# A nanobody interface with the ribonuclease P protein component

The target is the ribonuclease P protein component from Negativicutes.

Target sequence: MVKRFTLPKCGRLCQTKSFQAVYRSGKSYTNKLLVLYVLPNRSGKRRIGFAAGKRLGPAVVRNRLKRLLREAYRLHQGEILNGVDLVLVARQPLVKAGQAQTTKAFLEICSKAKLMAEKL

Starting nanobody, numbered sequentially rather than by an antibody scheme: QVQLQESGGGLVQPGGSLRLSCSASGSVFDIIEMGWYRQALGKQRELVANITYSGTPLYIDSVKGRFTISRDNAKNMVYLQMNSLKPEDTAVYFCNAVKLTDVERLDLDDYWGQGTQVTVSS

The predicted pose of the binder on its target:
């Protein structure tokens, strides 16, 4: 038997329903740069998606914004609690932000959401 | 495909109130945010307020405390209660809906209404 959590029964449709559940049933948190949706899960793992809407600019701009968010997460993911599904959405002011501002906003919104783990 | 229909605009005196309504129809299941933008004559369209699916609102500073955004997810409606209106609030107000269109890449599309005029003048 392949790993339970890495062999979804419906493939992409299961993933689609998971992200839909996050924004429809999860709690949301907002700061100047970001929106964060948080839904507890039963897997004990953490999953995250990064979104940037088309009103923020052309694809090159939106891909840059997603990269900024992904890098902030990559460098600090060990500080975030497990057992949650997350969707992180860029807001318009992030268009003018650099990595340092993005990382600060990410950690701030995670703290607001009570997702920061204490180092053991 | 999302269609947005605004109502509630009009002419009011300074200090007055208006309530804007917007209904979304069509493929509305994956709408994650709804909101209001405005465009004054000679200016770019700007955010006024938006609200997440779970009901978390966001306002620009110039309308905080005067405007209230709310949504009814069962009816796919968003509302903007505008109190203490000022001449600088005069603009065309556009309803906006943000829809998830690609779950793997988390692509979001914007949909817009045709706009409703709000005029605040003595």
């Amino acid at each position: 038997m392949v790993k339970r959590f890495t062999l979804p029964k419906c493939g992409r449709l299961c993933q689609t329903k998971s992200f839909q559940a996050v924004y429809r049933s999860g709690k949301s948190y907002t700061n100047k740069l970001l929106v964060l949706y948080v839904l507890p899960n039963r897997s004990g793992k953490r999953r995250i998606g990064f979104a940037a809407g088309k009103r923020l600019g052309p694809a090159v701009v939106r891909n840059r914004l997603k990269r900024l968010l992904r890098e902030a997460y990559r460098l600090h993911q060990g500080e975030i609690l497990n057992g949650v599904d997350l969707v992180l959405v860029a807001r318009q002011p992030l268009v003018k932000a650099g990595q340092a501002q993005t990382t600060k906003a990410f950690l701030e919104i995670c703290s607001k959401a009570k997702l920061m783990a204490e180092k053991l | 495909q999302v269609q947005l229909q605004e109502s509630g605009g009009g002419l009011v005196q300074p200090g007055g109130s208006l309530r804007l309504s917007c209904s979304a129809s069509g493929s509305v299941f994956d709408i994650i945010e709804m909101g209001w933008y405005r465009q004054a004559l000679g200016k770019q369209r700007e955010l006024v307020a938006n609200i997440t699916y779970s009901g978390t609102p966001l306002y620009i500073d110039s309308v905080k405390g005067r405007f209230t955004i709310s949504r009814d997810n069962a009816k796919n409606m968003v509302y903007l209660q505008m109190n203490s209106l000022k001449p600088e609030d005069t603009a065309v107000y556009f309803c906006n809906a943000v829809k998830l269109t690609d779950v793997e890449r988390l692509d979001l599309d914007d949909y817009w209404g045709q706009g409703t005029q709000v005029t605040v003048s003595s």

Every structure and effect described here comes from computer prediction, not from measurement.

## CDR3 and CDR2 against the target

The consequence of Leu108→Pro, in the binder's CDR3, is weaker predicted binding. Leucine packs against the target's Ala51 and Gly53 and makes a backbone hydrogen bond with its Lys54. Proline keeps the Gly53 contact and the hydrogen bond but loses Ala51. Nearby, binder Leu106 gains a backbone hydrogen bond to target Ala52, and binder Asp107 picks up target Lys54 and Arg62. These gains evidently do not compensate, perhaps because proline's ring constrains the loop and covers less surface. The starting design remains the incumbent, the best design so far and the parent of the next mutant.

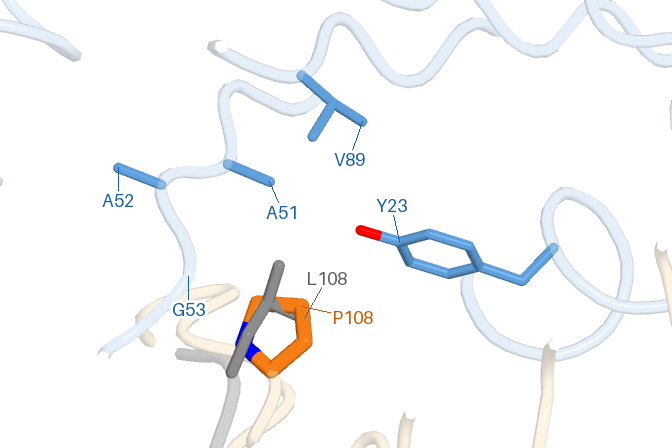
Leu108→Pro near target Ala51, Ala52 and Gly53, with the old side chain in gray, the new one in orange and target residues in blue. These views use one predicted model apiece and draw its polar contacts as dashes; the text follows the consensus of the predictions, so the two can differ.

For this binder, Ser54→Asp in CDR2 is predicted to help binding. Serine makes a hydrogen bond to Ser28, on a strand of the target. Aspartate bonds to both the side chain and the backbone of Ser28, and packs against that residue and target Lys27. A carboxylate offers two accepting oxygens, and its negative charge probably suits the neighboring lysine, although no salt bridge is modelled. This mutant becomes the incumbent.

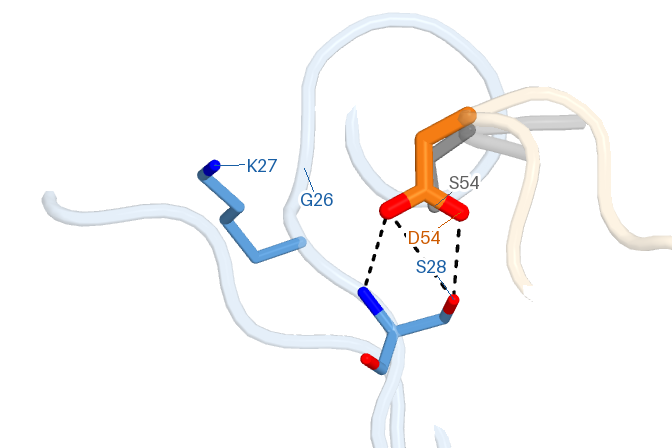
Ser54→Asp beside target Gly26, Lys27 and Ser28.

## Around the target's Tyr23, Arg24 and Arg55

Consider next Asp30→Glu, Tyr53→Arg and Glu104→Val, one in each CDR. Together they leave predicted binding about the same. The longer Glu30 keeps aspartate's hydrogen bond to target Gln20 and adds a salt bridge to target Arg24. Arg53 still packs against Arg24, but gives up the tyrosine's hydrogen bond and brings two positive charges together. Val104 rests on target Lys17, where glutamate had no lasting contact. Gains and losses may cancel, but this mutant cannot separate them. The incumbent stays.

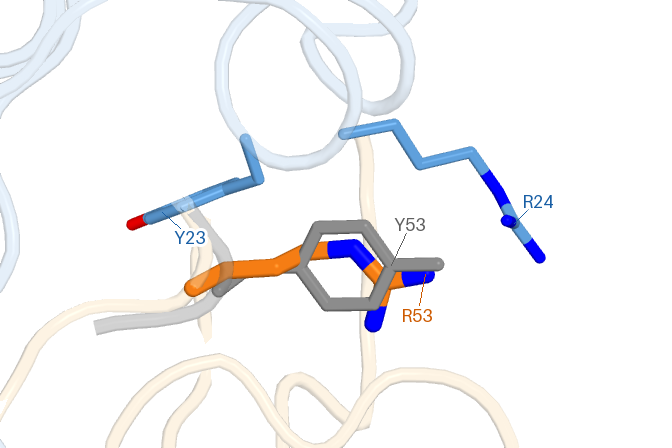
Tyr53→Arg beside target Tyr23 and Arg24.

Modelled together, Ile32→Pro in CDR1, Leu58→Thr in CDR2 and Glu104→Met in CDR3 look like a large downgrade. The contacts do little to explain it: position 32 still packs against target Tyr23, position 58 still meets target Arg91, and position 104 has no steady partner before or after. Proline may distort CDR1, or the shorter threonine may cover Arg91 less well, but no single mutation can be blamed. All three are discarded.

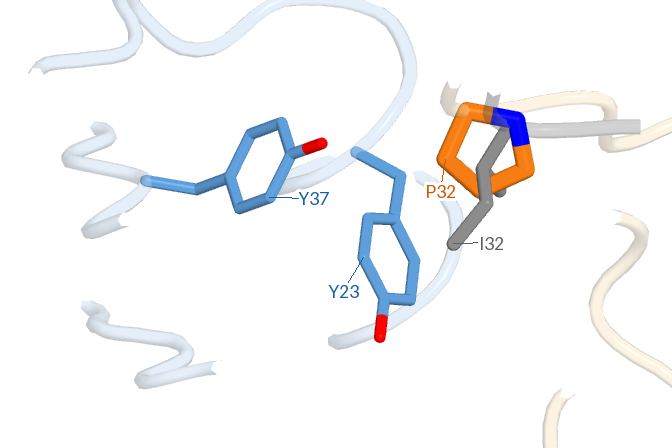
Ile32→Pro near target Tyr23 and Tyr37.

As for Val98→Ile, at the base of CDR3, the binder is expected to bind about as well as before. Valine only grazes target Arg55, whereas isoleucine, one carbon larger, packs against it, as the binder's framework Tyr37 now does too. Meanwhile binder Leu106 loses its contact with target Ala51. The extra packing brings no net benefit, and valine stays.

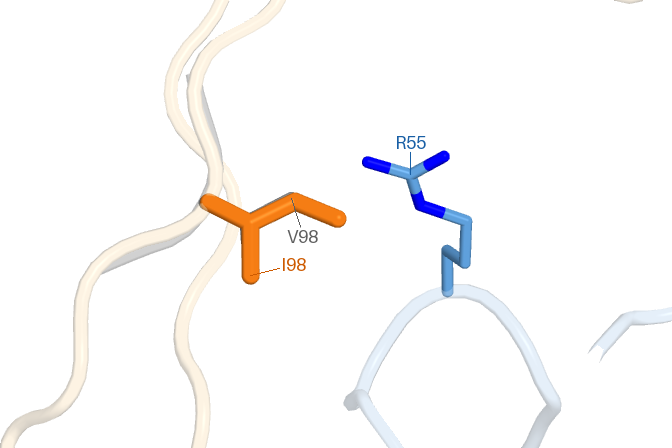
Val98→Ile beside target Arg55.

## CDR2 near Lys32 and Ser28, CDR3 near Phe19

The consequence of Leu58→Tyr is stronger predicted binding. Leucine packs against target Arg91 alone, while tyrosine also reaches target Lys32. A broad aromatic ring can lie along the long side chains of lysine and arginine and interact favorably with their charges, which plausibly accounts for the gain. The improvement comes despite a lost hydrogen bond between binder Glu33 and target Tyr37. The new incumbent carries Asp54 and Tyr58.

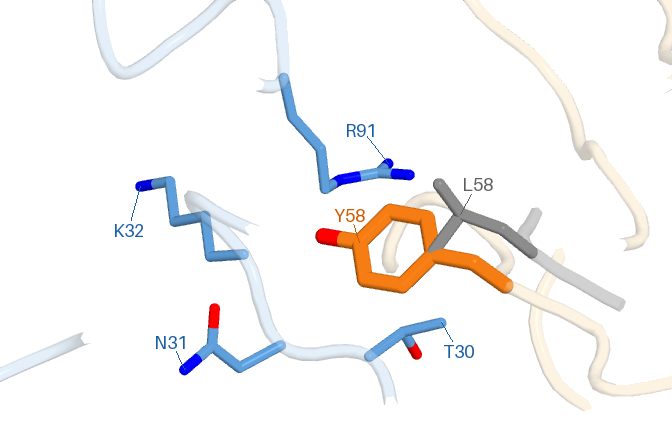
Leu58→Tyr among target Thr30, Asn31, Lys32 and Arg91.

For this binder, the combination of Ile32→Thr, Val103→Ala and Asp107→Glu is predicted to help. Thr32 packs against target Tyr23 as isoleucine did, and neither acid at position 107 holds a steady contact. The visible change is at 103. In the incumbent, valine only brushes target Phe19, whereas alanine packs against target Ser18 and Gln20 and forms a backbone hydrogen bond with Phe19. A smaller side chain may let the two main chains approach.

Elsewhere, binder Leu100 gains target Gln20, binder Leu106 gains target Tyr23, and binder Glu33 recovers its bond to target Tyr37, while binder Leu108 loses its backbone bond to target Lys54. The credit belongs to the three mutations as a group, and all pass into the incumbent.

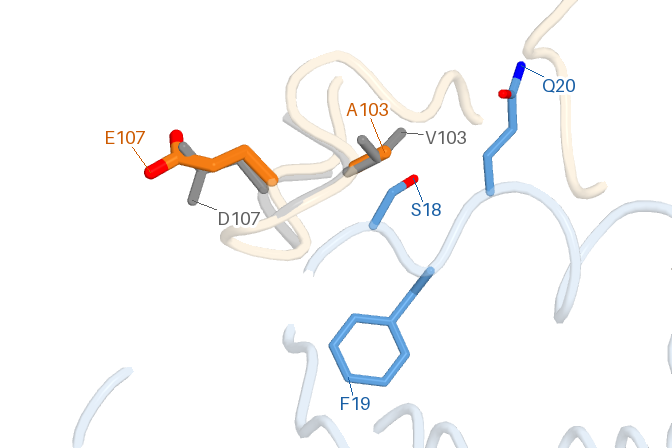
Val103→Ala and Asp107→Glu, shown with target Ser18, Phe19 and Gln20.

Now take Asp54→Thr, which hurts predicted binding. The aspartate's packing on target Lys27 and Ser28 disappears, along with its hydrogen bonds to Ser28. Threonine instead touches target Ser25 and bonds to the backbone of Gly26, and binder Glu104 loses its contact with target Ser18. Both serine and threonine fare worse than aspartate here, suggesting that a hydroxyl cannot replace a carboxylate at this strand. Asp54 is retained.

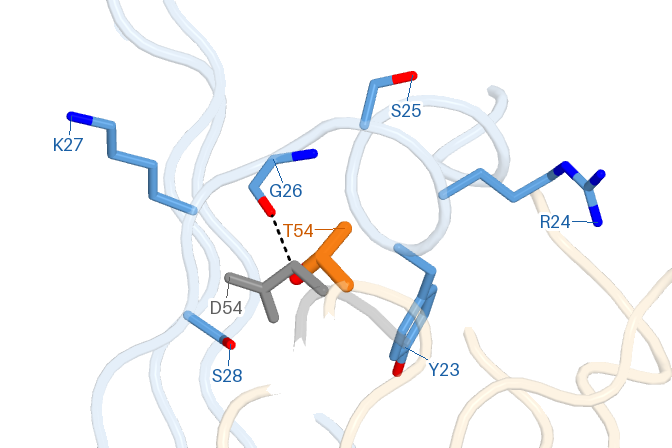
Asp54→Thr along the target segment from Tyr23 to Ser28.

## The flanks of Arg55 and Gln20

In the model, Asn50→Ile in CDR2 looks like a downgrade. Asparagine lies just within reach of target Arg55 and Arg91, and isoleucine only skims Arg91. The larger changes involve neighbors: binder Glu33 trades its hydrogen bond to target Tyr37 for a salt bridge with Arg55, and binder Thr56 stops packing against target Ser28. A branched hydrophobic group may unsettle this polar neighborhood, so a residue with little direct contact can still matter. The incumbent keeps Asn50.

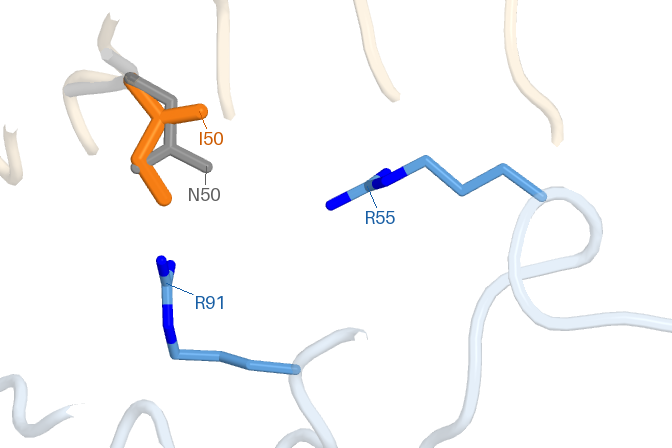
Asn50→Ile near target Arg55 and Arg91.

As for Val98→Leu, predicted binding ends up much as before. Leucine, like valine, makes only glancing contact with target Arg55. Packing is lost between binder Thr56 and target Ser28, and between binder Asp109 and target Lys54, without evident cost. With isoleucine also neutral, position 98 seems indifferent among these aliphatic side chains, and valine remains.

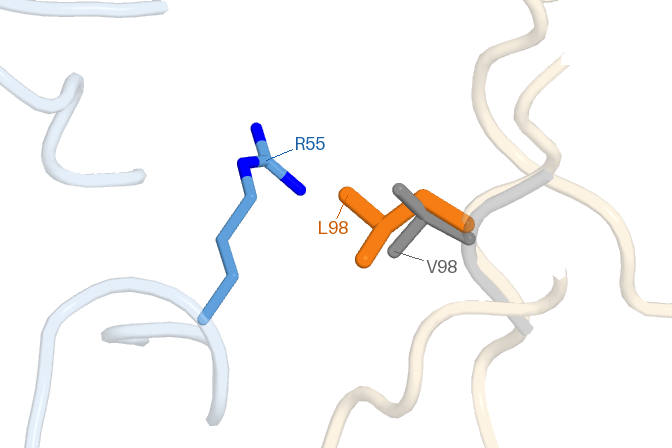
Val98→Leu beside target Arg55.

The consequence of Asp30→Ser in CDR1 is that predicted binding is preserved. Aspartate hydrogen-bonds to target Gln20, which the shorter serine hardly reaches. That bond therefore appears dispensable, perhaps because water can satisfy the same polar groups. With nothing gained, the incumbent is unchanged.

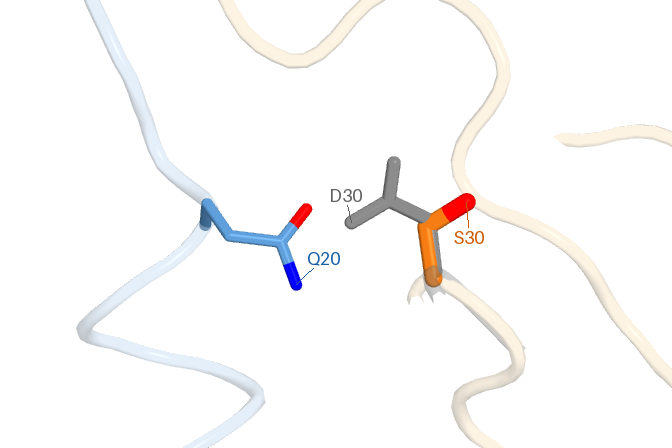
Asp30→Ser beside target Gln20.

## Near Arg91, Lys54 and Thr30

For this binder, Tyr58→Asp, Leu108→Val and Asp109→Lys together are predicted to hinder binding severely. Tyr58 in the incumbent packs against target Asn31, Lys32 and Arg91, and aspartate replaces all this with a salt bridge to Arg91. Val108 scarcely reaches target Gly53, on which leucine rests. Asp109 packs and forms a salt bridge with target Lys54, whereas lysine, now matching that residue's charge, finds no stable partner. Each loss is a plausible contributor, and the new salt bridge does not rescue the set. The mutant is rejected.

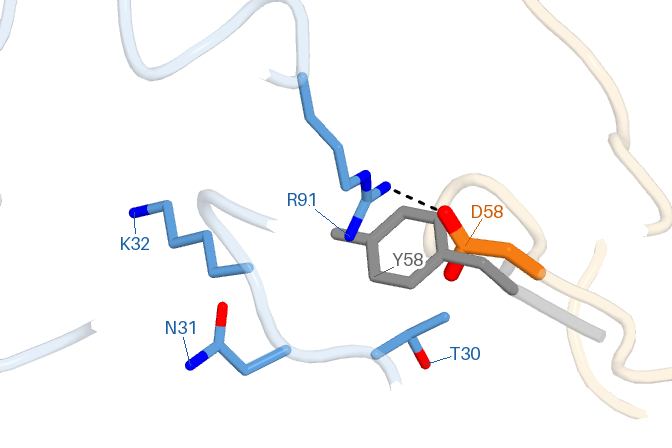
Tyr58→Asp among target Thr30, Asn31, Lys32 and Arg91.

Turn to Pro57→Ala in CDR2, which makes no real difference to predicted binding. Both residues sit at the fringe of the interface, in marginal contact with target Thr30. The loop apparently does not depend on proline's rigidity here, and the incumbent keeps Pro57.

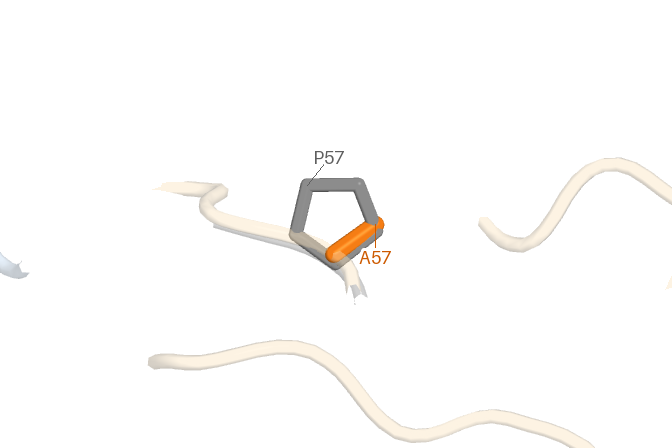
Pro57→Ala, with no target residue close enough to be drawn.

## Phe19 and Arg24

Modelled on the incumbent, Leu106→Lys in CDR3 looks like a downgrade. Leucine sits in a largely hydrophobic patch formed by target Phe19, Tyr23, Gly49, Phe50 and Val87, and lysine keeps only Phe19. Binder Ala103 also loses its backbone bond to Phe19 and its packing on target Ser18 and Gln20. New contacts, including a salt bridge from binder Glu107 to target Arg62, do not offset this. The likely explanation is that a charged amine is costly to bury, so the side chain withdraws and disturbs the loop. Leu106 stays.

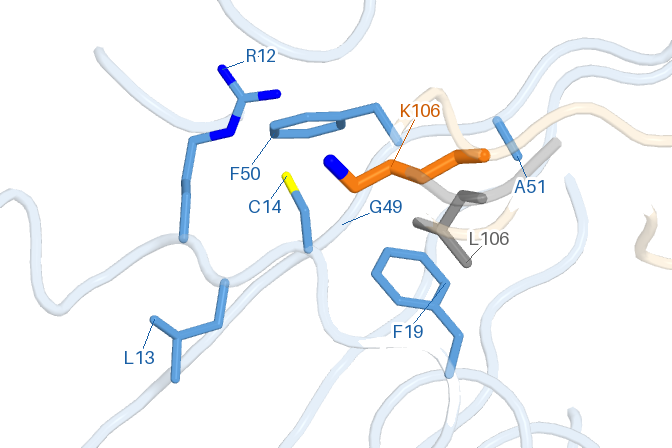
Leu106→Lys near target Phe19, Gly49, Phe50 and Ala51.

As for Phe29→Tyr in CDR1, the binder is expected to bind about as well as before. Either ring packs against target Arg24, and the hydrogen bond to that residue comes from the binder's backbone, which the mutation leaves intact. The added hydroxyl finds no new partner on the target, and phenylalanine is kept.

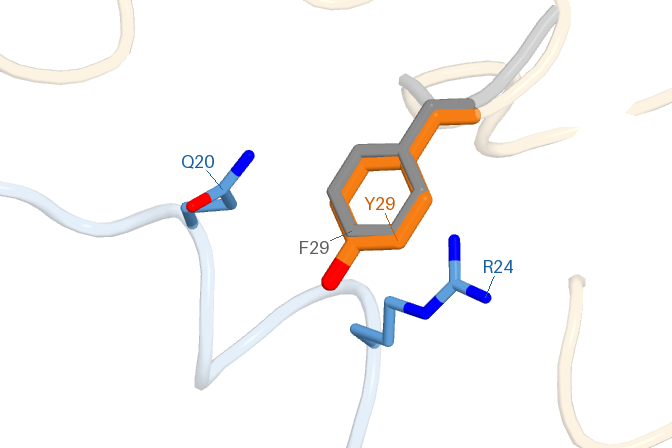
Phe29→Tyr near target Gln20 and Arg24.

## What the target asks of a binder

The best design overall carries Ile32→Thr, Ser54→Asp, Leu58→Tyr, Val103→Ala and Asp107→Glu. Its predicted binding is far better than that of the starting nanobody, and its interface is modelled with confidence.

Final sequence: QVQLQESGGGLVQPGGSLRLSCSASGSVFDITEMGWYRQALGKQRELVANITYDGTPYYIDSVKGRFTISRDNAKNMVYLQMNSLKPEDTAVYFCNAVKLTDAERLELDDYWGQGTQVTVSS

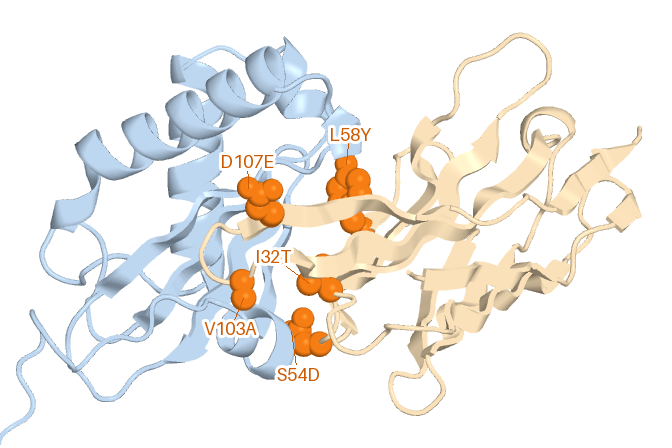
The final complex, with the target in pale blue, the binder in pale orange and the side chains that differ from the start as orange spheres.

In CDR2, the predictions favor aspartate at binder position 54, bonded to target Ser28 beside Lys27, and tyrosine at 58, spread over target Asn31, Lys32 and Arg91. Single mutations support both choices, and also favor polar asparagine over isoleucine at 50. Binder Thr52 and Thr56 add further hydrogen bonds to Ser28.

In CDR3, they favor hydrophobic leucine at 106 for the patch around target Phe19, and leucine over proline at 108. A small residue at 103 and an acid at 109, facing target Lys54, also appear suitable, though that evidence comes from combined mutants. Binder Asp110 and Tyr37 hold target Arg55 in the final model but are untested. Aromatic rings at binder positions 29 and 53 pack against target Arg24, while positions 29, 30, 57 and 98 tolerate the modest substitutions tried.

The predictions argue against a charge in the hydrophobic patch, a hydroxyl in place of the carboxylate at 54, and, less certainly, proline at 32, a small residue at 58 or a positive charge facing target Lys54. On this basic surface they favor well-placed acids together with close packing, since a new salt bridge repeatedly fails to make up for packing lost nearby.